Side-chain edits to a nanobody against a Thermus scotoductus protein

This site confronts a binder with mixed chemistry: its strands display leucines and isoleucines, which favor burial, among arginines, glutamates and glutamines, which need water or a polar partner. The target is the Thermus scotoductus protein annotated as Guanosine-3',5'-bis, or possibly one domain of it. All structures and outcomes here are computed predictions, untested by experiment.

Target sequence: MATLEVLAQDRAGLLRDVMQVVAEAGKSALGSETRILGPIARIRLRLIVQDGERESLVQAIKSVKSVQEVRWV

Starting nanobody: QVQLVESGGRLVQTGGSLRLSCAASGDTSSLLIVGWFRQAPGKEREFVAAILWRVGIAYYADSVAGRFTISRDNAKNTVALQMNSLKPEDTAIYYCAAVLADDETFRFDYWGQGTQVTVSS

Numbering runs sequentially along each chain and follows no antibody scheme. Edited residues are always the binder's. Each variant is compared with the reference, the best design so far, and its edits are dropped unless stated otherwise.

(1) Aspartate goes in place of Ser29, a CDR1 residue with no stable target contact. The edit seems inconsequential for predicted binding. Asp29 also finds no partner, which probably explains why the added charge matters so little.

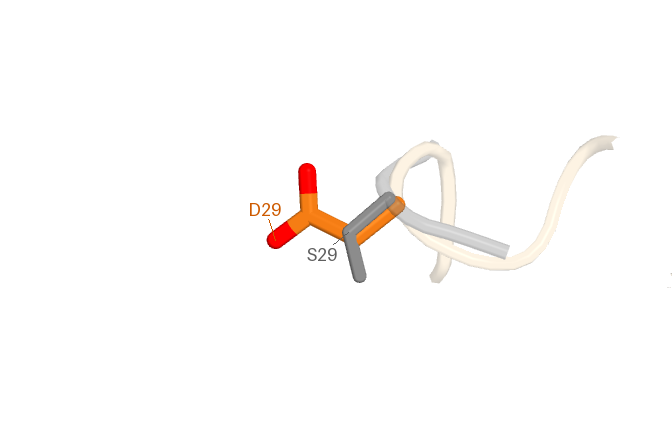
Aspartate in place of Ser29, with old side chains gray, new ones orange and target residues blue in close-ups, though none is near enough here. Here and below, any dashes link polar atoms that lie close in one sampled model; some don't hold up in repeat predictions, and the text doesn't count them.

(2) Serine goes in place of Thr105 in CDR3, which has a backbone hydrogen bond with target Arg35. Should it be adopted, the target is expected to be held about equally tightly. Ser105 only grazes Arg35, while binder Phe106 gains contact with target Ile40. The threonine methyl appears dispensable.

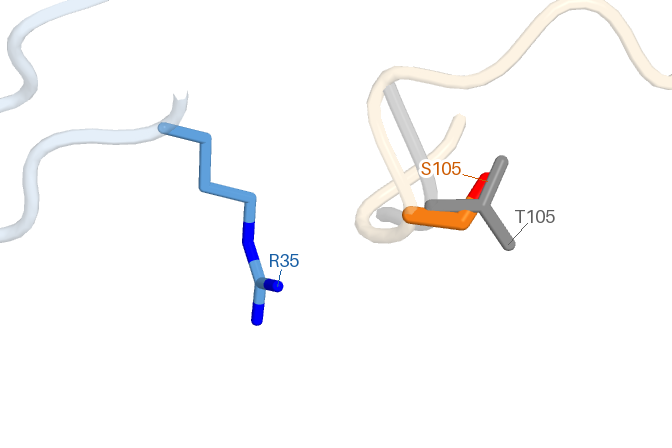
Serine in place of Thr105, with target Arg35.

(3) CDR3 takes methionine in place of Phe106 and serine in place of Arg107. The phenyl ring lies against target Leu7, Arg35, Ile36, Leu37, Ala41 and Arg42, and the arginine brushes Leu37. The predicted effect on binding: unfavorable. Met106 reaches target Ile40 but loses Leu7, Ile36 and Ala41, and Ser107 has no lasting contact. A flexible chain may fill this space less well than a ring.

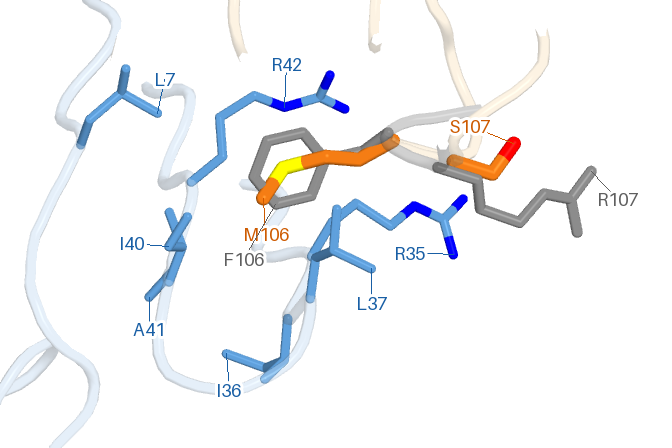
Methionine and serine in place of Phe106 and Arg107, with target residues including Leu7, Leu37 and Arg42.

(4) Glutamates go in place of Ala101 and Thr105, CDR3 residues with backbone hydrogen bonds to target Arg44 and Arg35, respectively. Predicted binding surpasses that of the reference, and both edits are carried forward. Glu101 keeps its backbone bond and adds a salt bridge to target Arg71, while Glu105 pairs with Arg35. Binder Glu104 gains a backbone bond to target Arg42, and binder Phe106 meets target Ile40. Charge complementarity plausibly helps, though neither glutamate can be credited alone.

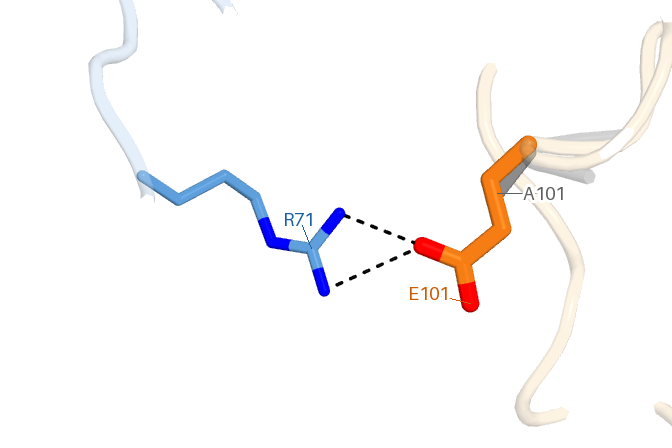
Glutamate in place of Ala101, with target Arg71.

(5) This variant has tryptophan in place of Phe106, which spans the target patch around Leu7, Leu37 and Ile40, and valine in place of Phe108, which rests on Leu37. The pair seems strongly unfavorable to predicted binding. Trp106 keeps its partners except target Ala41, and Val108 leaves Leu37. In CDR2, Arg54 and Val55 lose their packing against target Glu69, suggesting that the changed bulk shifts the whole binder.

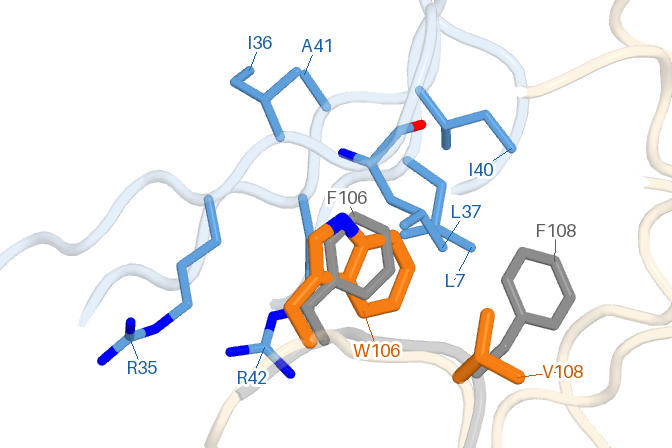
Tryptophan and valine in place of Phe106 and Phe108, with target residues including Leu7, Leu37 and Ala41.

(6) Aspartate in place of Ser29, still without a target partner, is now tried alongside the added glutamates. Should it be adopted, modelled binding stays about as tight. Asp29 again makes no stable contact, and the loss of a backbone bond between binder Glu104 and target Arg35 appears tolerable.

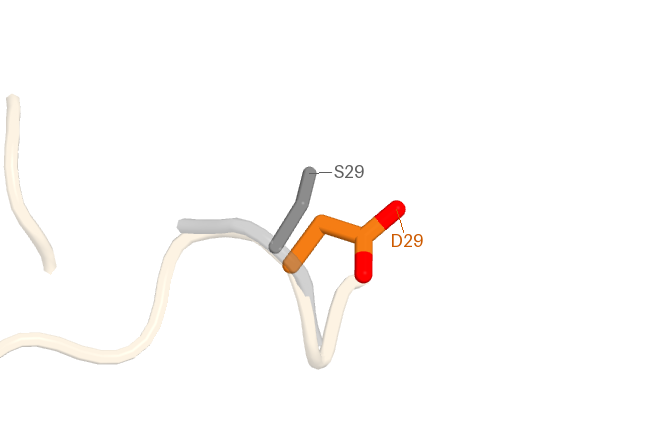
Aspartate in place of Ser29, with no target residue near enough to draw.

(7) Threonine goes in place of Ile57, which lies against target Gln68 from CDR2, and asparagine in place of Asp103, backbone-bonded to target Arg42 from CDR3. The computed effect is favorable, and both edits join the reference. Thr57 keeps the packing and adds a hydrogen bond to Gln68, while Asn103 retains the backbone bond. Binder Tyr59 loses its own bond to Gln68, and binder Glu105 its salt bridge to target Arg35. A hydroxyl may suit the glutamine amide, but removing the charge at 103 could also contribute.

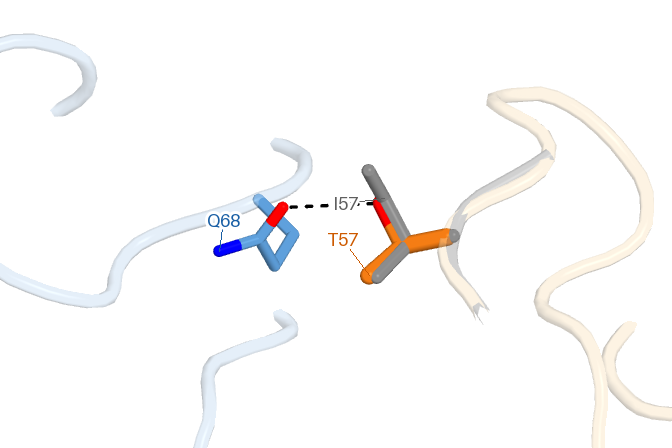
Threonine in place of Ile57, with target Gln68.

(8) The edits are aspartate in place of Phe106, which covers the target's hydrophobic patch, and asparagine in place of Arg107, at the fringe of target Leu37. Predicted binding trails far behind that of the reference. Asp106 trades all the ring's packing for a salt bridge with target Arg35, and Asn107 skims target Ile36 and Leu37. An ion pair apparently cannot repay the lost nonpolar burial.

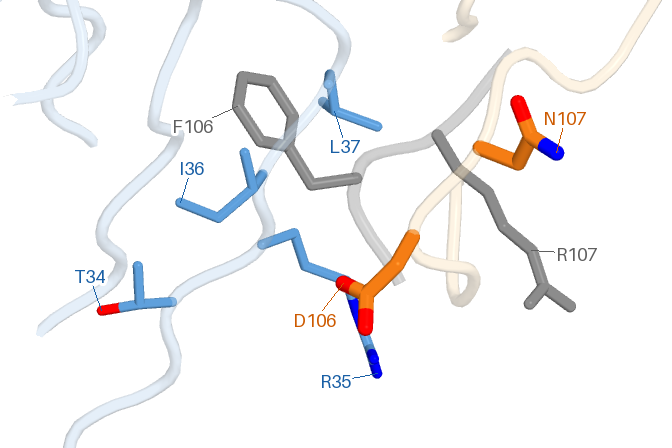
Aspartate and asparagine in place of Phe106 and Arg107, with the old binder laid onto the new pose beside target Thr34 through Leu37.

(9) Threonine goes in place of Val55, which contacts target Glu69 from CDR2, and tyrosine in place of Glu104, backbone-bonded to target Arg35 and Arg42. Together they seem unfavorable to predicted binding. Thr55 adds hydrogen bonds to Glu69, while Tyr104 keeps the backbone bonds, lies against target Glu33 and Arg35, and hydrogen-bonds to Glu33. Binder Leu52, however, moves from target Ile40 to Glu69. The new polar bonds may not offset that change and the cost of shedding water.

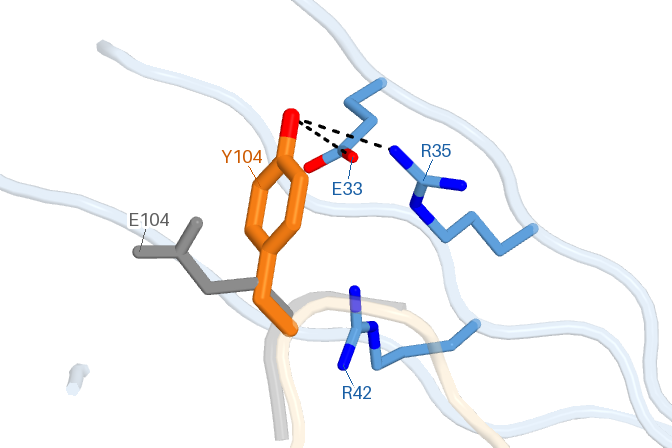
Tyrosine in place of Glu104, with target Glu33, Arg35 and Arg42.

(10) This variant has glutamine in place of Arg54 and methionine in place of Phe108. The arginine lies against target Glu69 and the like-charged Arg71, forming a salt bridge with the former, and the phenylalanine covers target Leu37. Should both be adopted, the target is expected to be held more weakly. Met108 stays on Leu37, but Gln54 disengages, and binder Ile33 and Leu52 leave target Ile40. The lost salt bridge may outweigh any relief from repulsion.

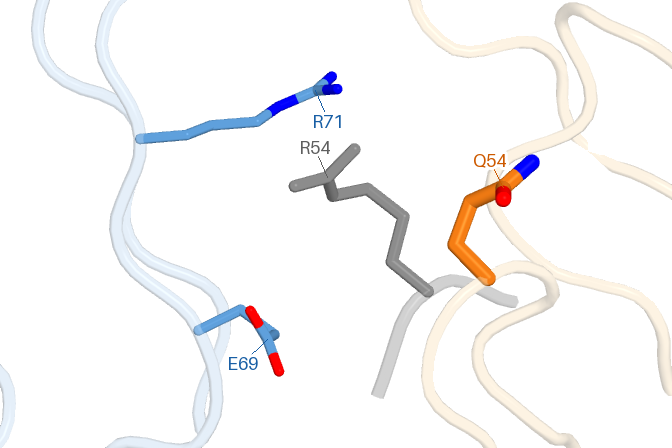
Glutamine in place of Arg54, with target Glu69 and Arg71.

(11) The sole edit is tyrosine in place of Arg54, the partner of target Glu69 and neighbor of target Arg71. The predicted effect: strongly unfavorable. Tyr54 hardly reaches Glu69, which suggests that this position needs arginine's positive charge and flexible reach.

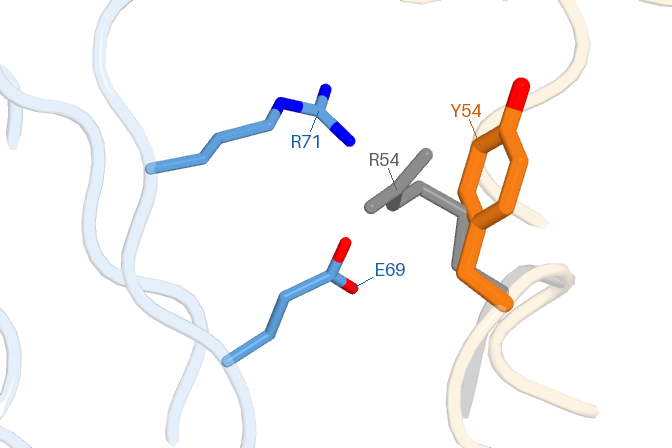
Tyrosine in place of Arg54, with target Glu69 and Arg71.

(12) Phenylalanine goes in place of Ile33, which meets target Ile40 from CDR1, and glutamine in place of Glu104, backbone-bonded to target Arg35 and Arg42. Modelled binding falls far short of the reference. Phe33 adds target Leu7, and Gln104 exchanges the Arg35 bond for one to target Arg44. Binder Leu32 loses Leu7, and binder Leu52 loses target Ile40 and Gln68. The larger ring may displace its neighbors, though the lost negative charge could also matter.

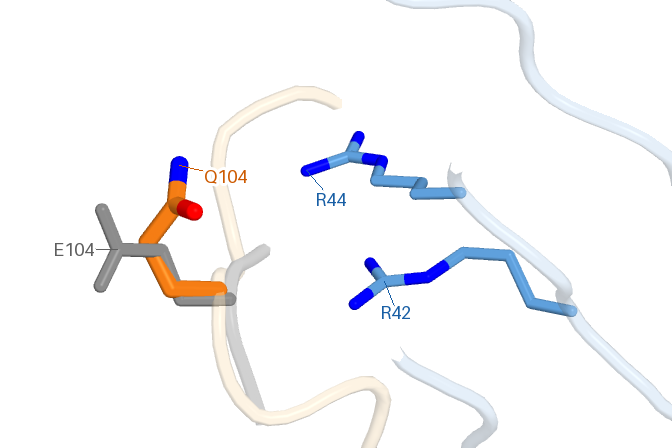
Glutamine in place of Glu104, with target Arg42 and Arg44.

(13) Tyrosine goes in place of Phe108, the CDR3 ring on target Leu37. The edit seems favorable to predicted binding and is carried forward. Tyr108 rests on the same leucine, so the contacts do not explain the gain. Its hydroxyl might suit a partly exposed position.

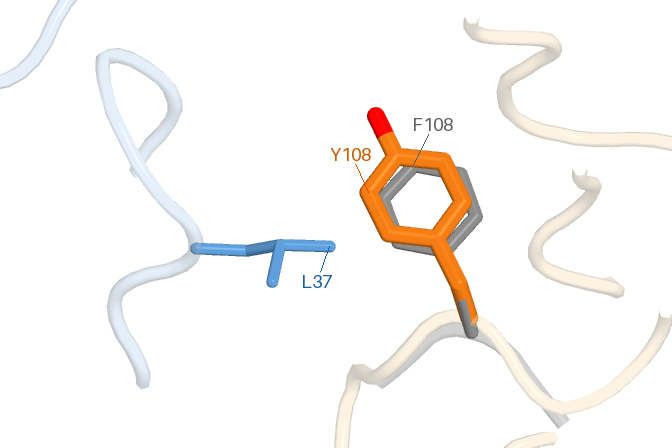
Tyrosine in place of Phe108, with target Leu37.

(14) CDR2 takes asparagine in place of Leu52, which sits against target Ile40 and Gln68. Should this be adopted, the predicted hold on the target is far weaker. Asn52 loses both contacts and hydrogen-bonds to target Glu69, probably a poor exchange for hydrophobic packing.

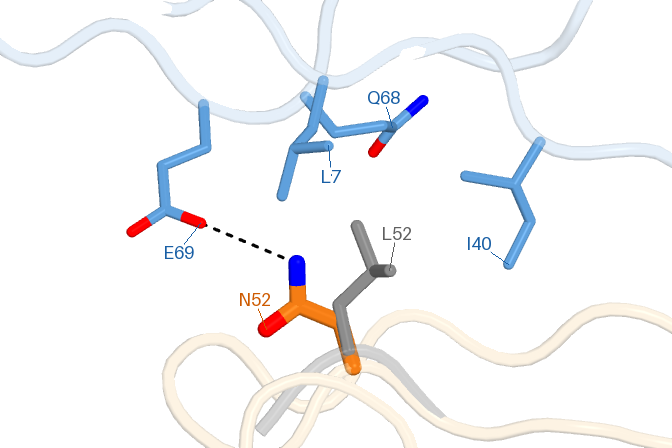
Asparagine in place of Leu52, with target Leu7, Ile40, Gln68 and Glu69.

(15) CDR3 takes tyrosine in place of Val99, which grazes target Leu37, and leucine in place of Glu101, which bonds to target Arg44 and Arg71. The computed effect is strongly unfavorable. The binder cannot be placed reliably, so its new contacts are unknown. Crowding at 99 and lost charge at 101 are both possible causes.

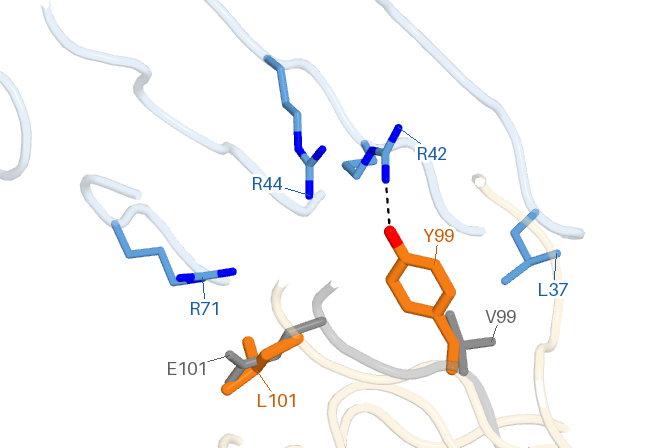
Tyrosine and leucine in place of Val99 and Glu101, with target Leu37, Arg42, Arg44 and Arg71.

(16) Leucine goes in place of Thr57, hydrogen-bonded to target Gln68, and tyrosine in place of Glu105, now only brushing target Arg35. Predicted binding trails the reference by a wide margin. Leu57 touches Gln68 without the hydrogen bond, and Tyr105 stays marginal. This fits a useful hydroxyl at 57, although the edit at 105 may share responsibility.

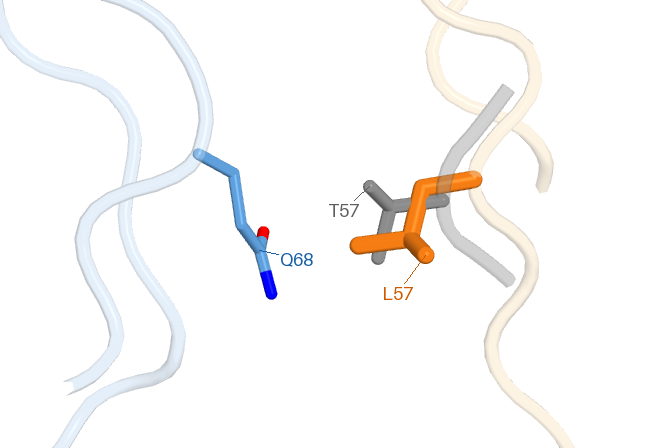
Leucine in place of Thr57, with target Gln68.

(17) CDR1 takes threonine in place of Ile33, which leans on target Ile40. The edit seems unfavorable to predicted binding. Thr33 scarcely reaches Ile40, and binder Phe106 loses target Leu7 and Ala41. A smaller, polar residue likely loosens the hydrophobic cluster.

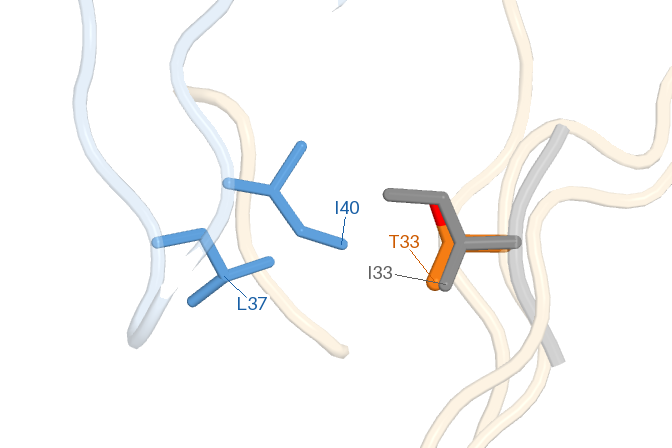
Threonine in place of Ile33, with target Leu37 and Ile40.

The best design is variant 13, which differs from the start by carrying Thr57, Glu101, Asn103, Glu105 and Tyr108. It is predicted to bind far better than the starting nanobody, with a confidently modelled interface.

Final sequence: QVQLVESGGRLVQTGGSLRLSCAASGDTSSLLIVGWFRQAPGKEREFVAAILWRVGTAYYADSVAGRFTISRDNAKNTVALQMNSLKPEDTAIYYCAAVLEDNEEFRYDYWGQGTQVTVSS

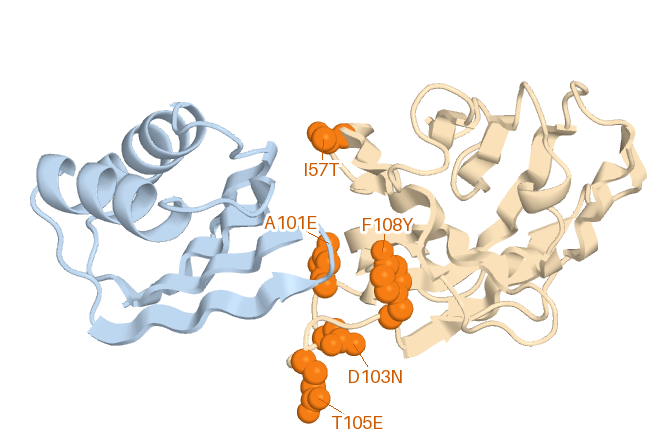
The final complex, with the target pale blue, the binder pale orange and side chains that differ from the start as orange spheres.

The predictions favor a fitted nonpolar cover for target Leu7, Leu37 and Ile40: binder phenylalanine at 106, tyrosine at 108, and aliphatic side chains at 33 and 52. Around it, they favor binder arginine at 54 for target Glu69, glutamate at 101 for target Arg71, and a small hydroxyl side chain at 57 for target Gln68, although the last two preferences rest on paired edits. Binder positions 101, 103 and 104 also form backbone bonds with the target's arginines, while 29 and 105 tolerate aspartate and serine, respectively. The predictions disfavor variants that put polar residues in the hydrophobic cluster, resize its members or remove binder Arg54, even when new hydrogen bonds or salt bridges appear in return.